The target is a YCII-related domain-containing protein from Actinomycetes, of which the sequence may represent a single domain.

Target sequence: MAYFATIYRYTDEDARRDQVRPTHRDYLRQLTEQGRLAVSGPYVGGERGGALLIFIADDEAGALELSANDPFMLEGLVEERTVREWQPVSGQLADSF

Starting minibinder sequence: SEEEFIKEAVEILKSMSLEQLEKFLKKIASSEKYGFNARSNANFILYMAKAGNLEVVSEKSLENFIKNLAKSYDSREDVLKFLEEVKQ

Structure prediction before any mutation:
Amino acid sequence: MAYFATIYRYTDEDARRDQVRPTHRDYLRQLTEQGRLAVSGPYVGGERGGALLIFIADDEAGALELSANDPFMLEGLVEERTVREWQPVSGQLADSF
Amino acid sequence: SEEEFIKEAVEILKSMSLEQLEKFLKKIASSEKYGFNARSNANFILYMAKAGNLEVVSEKSLENFIKNLAKSYDSREDVLKFLEEVKQ
């Protein structure tokens, strides 16, 4: 199991994203219950919305599959996604990972 | 072909009444026969249907659900037979 930093850059379809958001949050809650999501949250402000999500998976392919089944990804509301393995090394929360 | 299968399966889903679709999706979402992704996809579509937002659900999302659903069946024909039986 490893951590994967995933960054979403949303499309500008705010209204559609609002309609889908409850299912997106339910999906993330389910992943949290399964030990597949360490932490996530949206960016605040700026021209285009986005999010940081720290997934827990065996490998990059597994992490890609977790975000691919997010309702935001399924509905084409994420314009660009990046996924990269990540290690929590420093900071107040590092030992909590 | 896989494209023809996916298109046919999605058309069957679209042909279901709202009542048929909700009952079918509840069955998928609650059954251990199906993997997490298929159950999660079913829950998503079910929520949108109940919220009156089914038109927001893309054809790509329906295709993805069919792909995940099919992983629990031996053949594409078996999936199509199951979907047709749900409509009856």

All structures and binding outcomes described here are computed predictions, not measurements.

The first candidate carries p.Phe44His in helix 3 of the binder, where phenylalanine rests against Thr23, Pro71, Leu74 and Glu75 of the target. It is a far better predicted binder than the starting sequence and becomes the working design. Histidine still lies against Thr23, Pro71 and Glu75, and also forms hydrogen bonds to Thr23 and Glu75. The likely advantage is a flat ring that fills the site while offering its polar neighbours the partners that phenylalanine cannot.

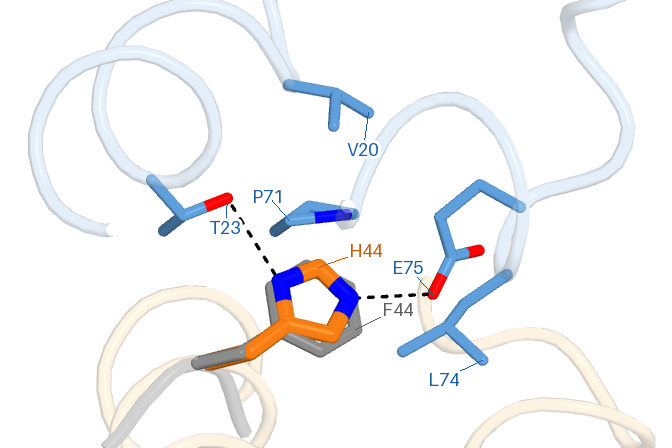
The p.Phe44His substitution, with the old side chain in gray, the new one in orange and target residues Val20, Thr23, Pro71, Leu74 and Glu75 in blue. Each close-up shows one of several predicted models, with close polar atoms joined by dashes; the discussion ignores those that don't recur across predictions.

The next candidate combines p.Asn41Lys and p.Tyr47Gly in helix 3. Asn41 hydrogen bonds to the target's Asn69, and Tyr47 covers its Pro22 and Thr23. Predicted binding is essentially unchanged, and neither substitution is kept. Lysine preserves the bond to Asn69 and reaches target Leu74, while glycine only grazes Thr23. The tyrosine ring may contribute little, although a loss at one position could be masking a gain at the other.

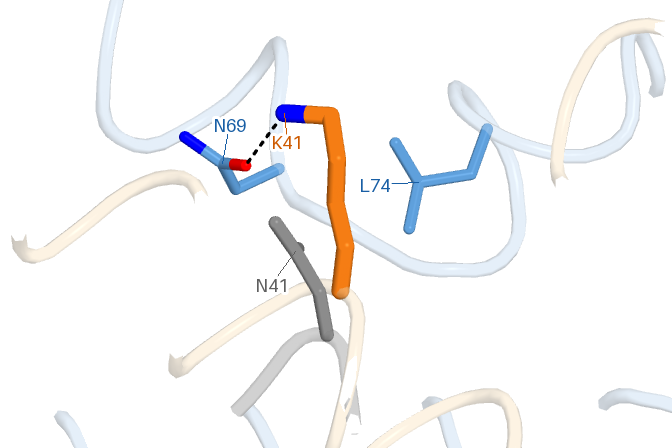
The p.Asn41Lys substitution beside target residues Asn69 and Leu74.

In helix 4, p.Ser61Val replaces a serine that hydrogen bonds to the target's Glu75 and to the backbone of its Leu74. This candidate comes out behind in the prediction. Valine touches Leu74 but has no hydroxyl, and the nearby binder loop residue Ser58 loses part of its own hydrogen bonding to the same patch. A nonpolar contact appears to be poor compensation for this polar network.

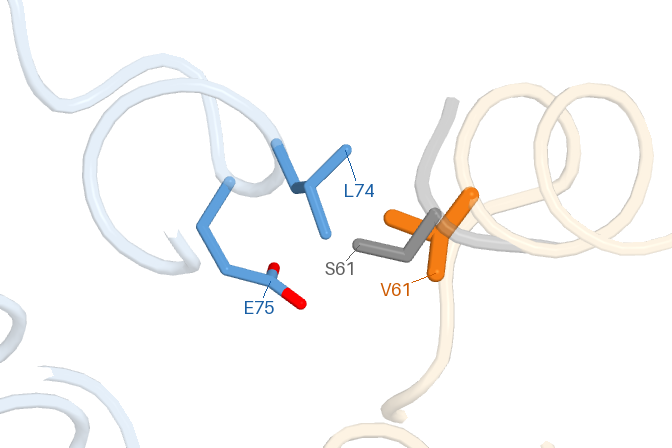
The p.Ser61Val substitution with target residues Leu74 and Glu75.

With p.His44Lys, the binder exchanges the ring that bridges target Thr23 and Glu75 for a flexible, positively charged chain. The substitution is predicted to be severely damaging, and histidine stays. No reliable bound arrangement emerges, so the lysine cannot be assigned contacts. Although its charge might seem to suit Glu75, the result suggests that the site depends on the shape and hydrogen bonding geometry of the ring.

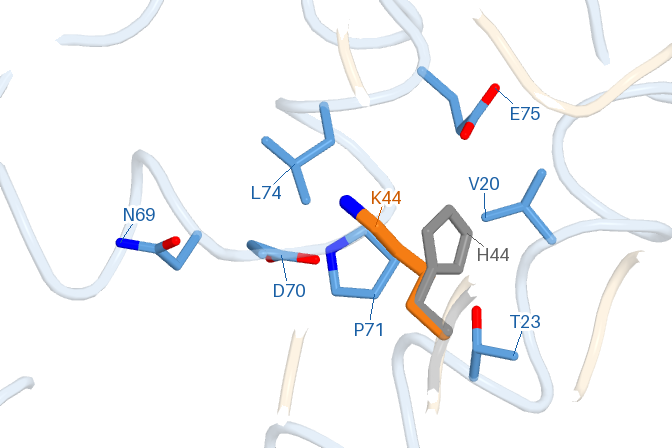
The p.His44Lys variant laid onto the working design's pose, among target residues including Thr23, Pro71, Leu74 and Glu75.

Another candidate pairs p.Ser40Leu in helix 3 with p.Ser61Asn in helix 4. Ser40 sits against target Tyr27, while Ser61 bonds to the target's Leu74 backbone and Glu75. Predicted binding is greatly reduced, and both serines are retained. The modelled complex is too uncertain for its contacts to be interpreted. Both replacements are larger than serine and might crowd the interface, but their effects cannot be separated.

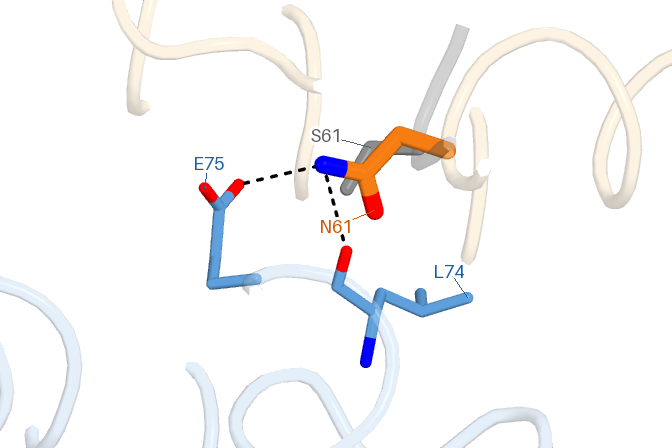
The p.Ser61Asn substitution near target residues Leu74 and Glu75.

The substitutions p.Asn41His and p.Met48Arg come together in helix 3, where Asn41 bonds to target Asn69 and Met48 lies over target Gln19 and Val20. The result is a much poorer predicted binder, which is set aside. His41 touches target Leu74 but loses the Asn69 bond, and Arg48 bonds to the Gln19 backbone while leaving Val20. Binder Ser40 also parts from target Tyr27. These losses plausibly outweigh the new contacts, though neither substitution can be blamed alone.

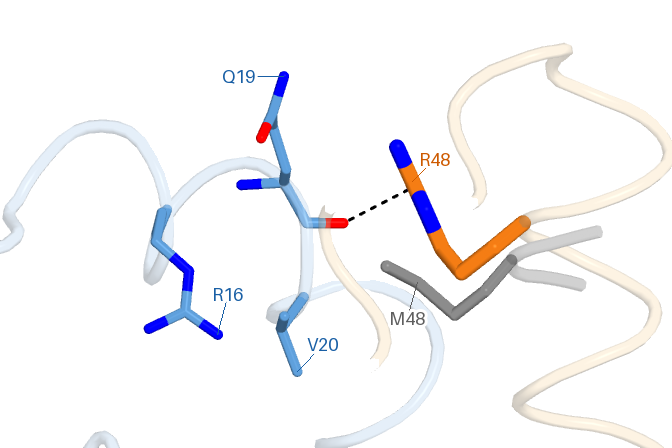
The p.Met48Arg substitution with target residues Arg16, Gln19 and Val20.

Also in helix 3, p.Asn37Ser is combined with p.Tyr47Gln. Asn37 hydrogen bonds to the target's Glu65 and touches its Asn69, and Tyr47 rests on its Pro22 and Thr23. The pair comes out ahead in the prediction and joins His44 in the working design. Ser37 bonds to both Glu65 and Asn69, while Gln47 stays against Thr23 and bonds to target Asp26, as binder Asn43 now does too. A closer fit at position 37 and better polar pairing at position 47 are both possible explanations, and the credit cannot be divided.

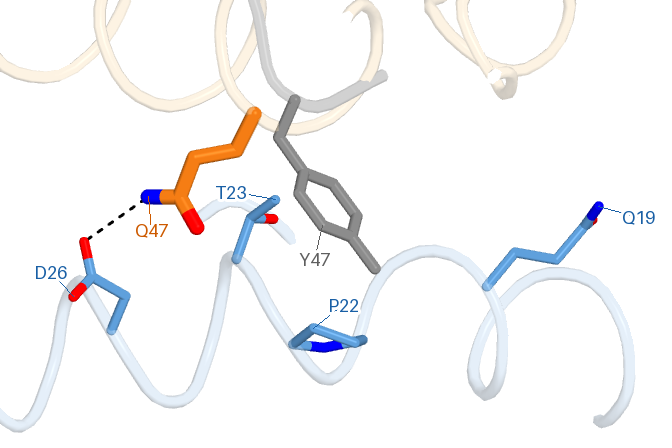
The p.Tyr47Gln substitution facing target residues Gln19, Pro22, Thr23 and Asp26.

The p.Ala70Lys candidate alters a helix 4 alanine that makes no persistent contact with the target. The substitution is predicted to be tolerated, with no clear gain, and is not adopted. Lysine likewise finds no lasting partner, presumably because the position lies outside the interface.

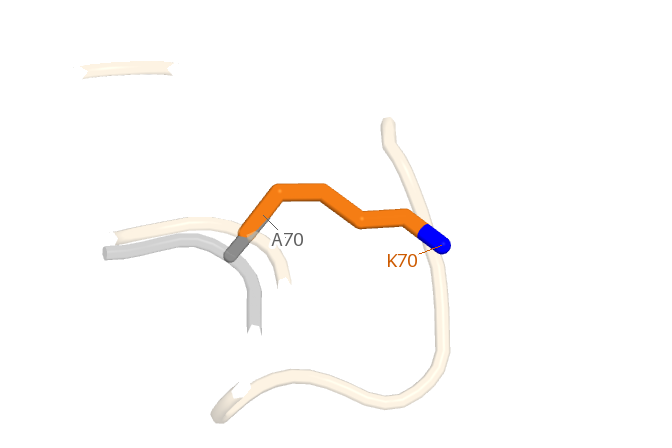
The p.Ala70Lys substitution, with no target residue close enough to be drawn.

In the current working design, binder Ser61 touches target Leu74 and hydrogen bonds to Glu75 beside it; p.Ser61Phe puts an aromatic ring in its place. The change is computed to be unfavorable. Phenylalanine lies against both residues without the hydrogen bond, and binder Ser37 loses its bonds to target Glu65 and Asn69. The bulky ring may therefore shift how helix 3 sits, besides removing a polar contact.

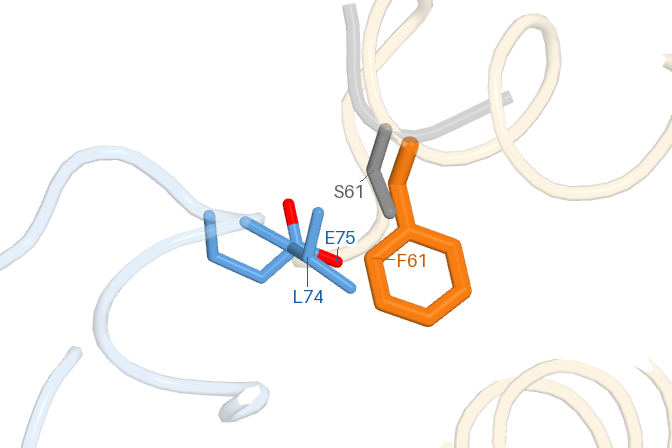
The p.Ser61Phe substitution next to target residues Leu74 and Glu75.

The substitution p.Ser37Arg lengthens the binder side chain that hydrogen bonds to target Glu65 and Asn69. This candidate falls far behind the working design in the prediction. Arginine does form a salt bridge with Glu65, but it merely touches Asn69, and contacts are lost between binder Phe36 and target Leu66 and between binder His44 and target Leu74. A complementary charge is apparently not enough where a long side chain disturbs the surrounding fit.

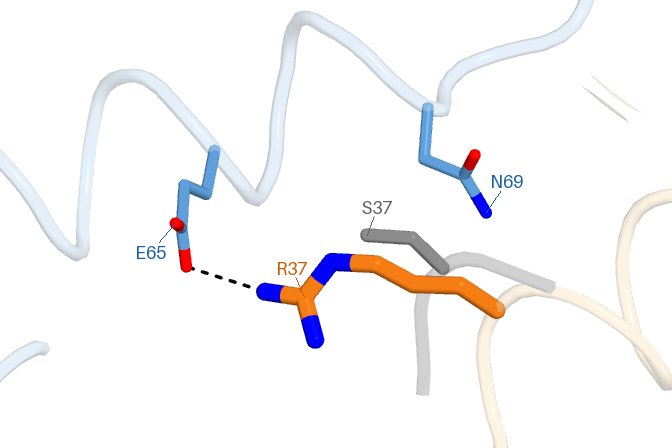
The p.Ser37Arg substitution with target residues Glu65 and Asn69.

Next, p.Ser37Asn restores the starting residue at position 37, accompanied by p.Asn41Arg. Both outgoing residues hydrogen bond to target Asn69, and Ser37 also to target Glu65. Predicted binding is sharply reduced, so the working design stands. The replacements keep these bonding partners and Arg41 reaches target Leu74, but binder Gln47 loses its hold on target Asp26, and binder Ser61 no longer touches Leu74. Added bulk around Asn69 may unsettle more distant contacts, although the share of each substitution is unknown.

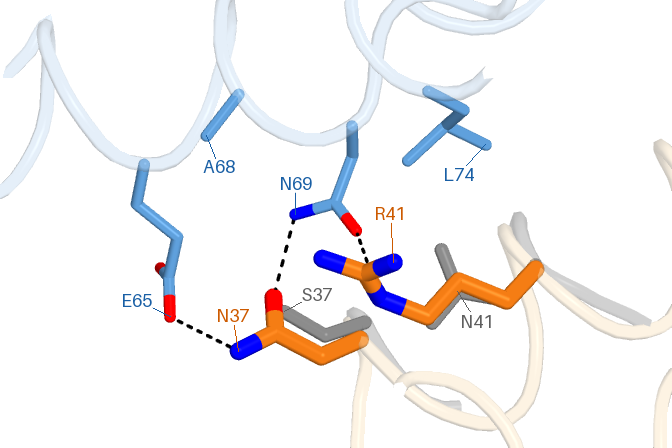
The p.Ser37Asn and p.Asn41Arg substitutions with target residues Glu65, Ala68, Asn69 and Leu74.

The p.Phe36Tyr substitution adds a hydroxyl to a helix 3 ring nestled among Tyr27, Leu31, Arg36 and Leu66 of the target. It is computed to be strongly unfavorable. Tyrosine gains a hydrogen bond to target Gln34 but keeps only Arg36 of the former neighbours. The hydroxyl probably suits this largely hydrophobic pocket poorly and draws the ring away from it.

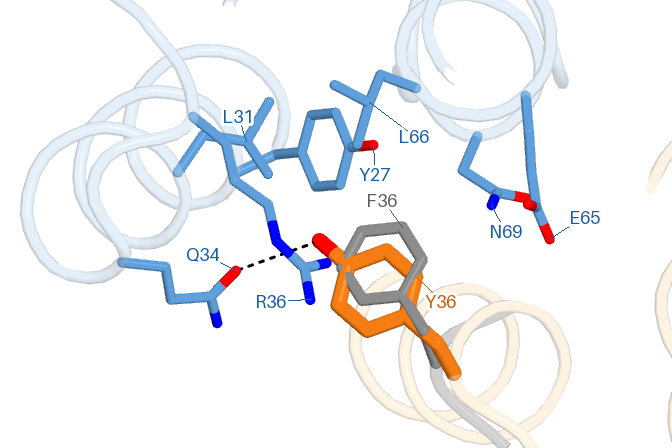
The p.Phe36Tyr substitution among target residues including Tyr27, Leu31, Gln34, Arg36 and Leu66.

Returning to helix 4, p.Ser61Tyr replaces the serine that touches target Leu74 and bonds to target Glu75. The candidate is a far poorer predicted binder than the working design. Tyrosine spreads over the target's Pro71, Leu74 and Glu75 without a hydrogen bond, and binder Ser37 again loses its bonds to target Glu65 and Asn69. The resemblance to phenylalanine at this position suggests that a large ring displaces the binder, and that a hydroxyl at its tip cannot stand in for that of serine.

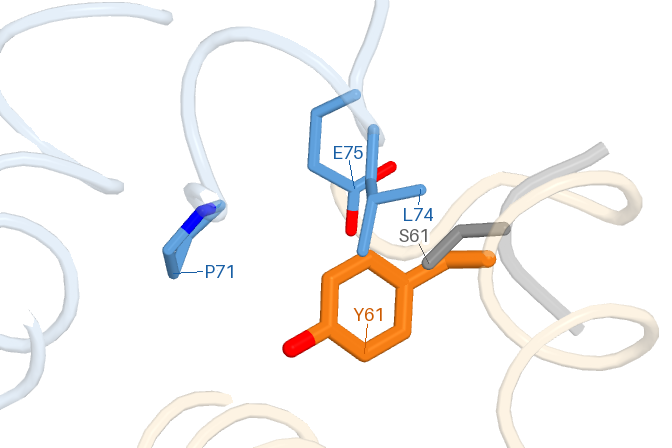
The p.Ser61Tyr substitution alongside target residues Pro71, Leu74 and Glu75.

With p.Gln47Asp, a shorter, acidic residue replaces the helix 3 glutamine that contacts target Thr23 and hydrogen bonds to target Asp26. Predicted binding is improved, and Asp47 enters the working design. Aspartate hydrogen bonds to Thr23 and remains against it, but gives up the Asp26 bond and brings a like charge close to that residue. The new bond may outweigh the expected repulsion, though the contacts explain the gain only in part.

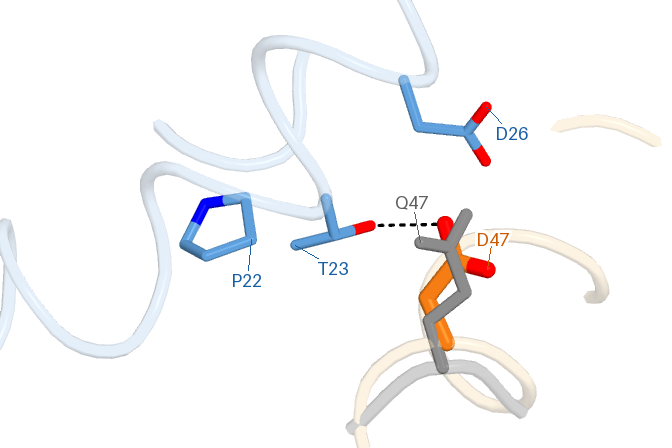
The p.Gln47Asp substitution with target residues Pro22, Thr23 and Asp26.

A further candidate joins p.Phe36Tyr to the loop substitution p.Ser58Asp. Phe36 now contacts Tyr27, Leu31, Arg36, Glu65, Leu66 and Asn69 of the target, while Ser58 bonds to target Glu75 through both backbone and side chain. The combination is predicted to be highly damaging and is dropped. The binder cannot be placed on the target with any certainty. Tyrosine was already unfavorable alone and may suffice to explain this; aspartate could also repel Glu75, but its effect is not isolated.

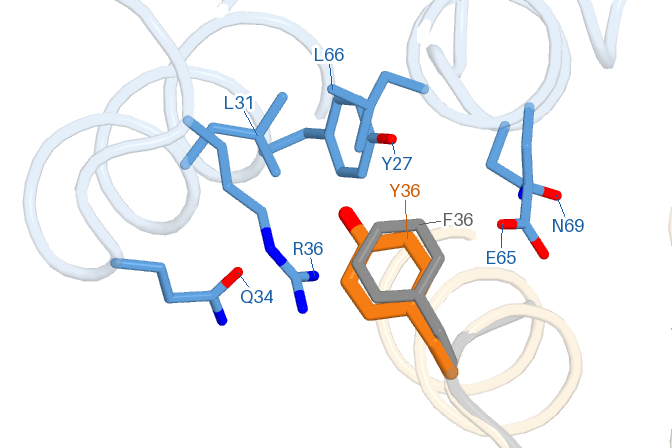
The p.Phe36Tyr substitution, with the variant laid onto the working design's pose, near target residues including Tyr27, Leu31, Arg36 and Leu66.

The p.Ser37Thr substitution adds a methyl group to the binder serine that bonds to target Glu65 and Asn69. The candidate comes out about level in the prediction, and serine is kept. Threonine touches Asn69 but makes neither hydrogen bond, and binder Phe36 shifts toward target Gln30 and Gln34. Since those bonds can be lost at little predicted cost, compactness may matter more at position 37 than any particular bond.

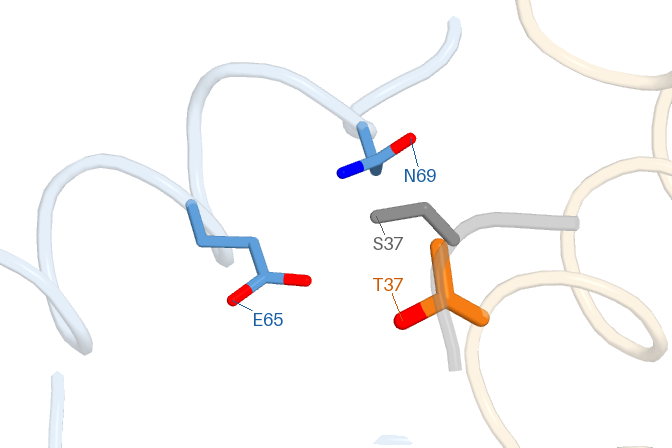
The p.Ser37Thr substitution beside target residues Glu65 and Asn69.

The best design of the series carries p.Asn37Ser, p.Phe44His and p.Tyr47Asp relative to the starting sequence. It is a far better predicted binder than the start, and its interface is modelled with confidence.

Final sequence: SEEEFIKEAVEILKSMSLEQLEKFLKKIASSEKYGFSARSNANHILDMAKAGNLEVVSEKSLENFIKNLAKSYDSREDVLKFLEEVKQ

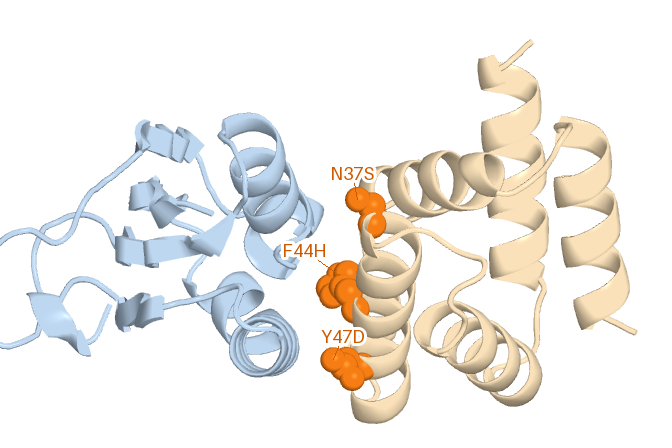
The whole final complex, with the target in pale blue, the binder in pale orange and the side chains that differ from the start as orange spheres.

Against this target, the predictions favor an interface carried by binder helix 3, with two rings set among mostly compact polar residues. Position 36 is best served by phenylalanine, lodged against the target's Tyr27, Leu31 and Leu66. Position 44 favors histidine, which bridges target Thr23 and Glu75 and gives the largest predicted gain of any substitution. Position 37 suits a small residue, serine or threonine, opposite target Glu65 and Asn69. At position 47, aspartate bonded to target Thr23 is preferred to glutamine despite the neighbouring Asp26, and at position 61 serine, bonded to target Glu75, comes out ahead of every replacement tried.

The favored design also keeps Ser40 against target Tyr27, Asn41 bonded to target Asn69, Met48 over target Val20 and Thr23, and Ser58 bonded to target Glu75. The evidence for these is weaker, because they are changed only in pairs. The predictions argue against tyrosine at binder position 36, arginine at 37, lysine at 44, and valine or an aromatic ring at 61. More generally, they disfavor a new salt bridge or hydrogen bond that comes at the expense of the surrounding fit.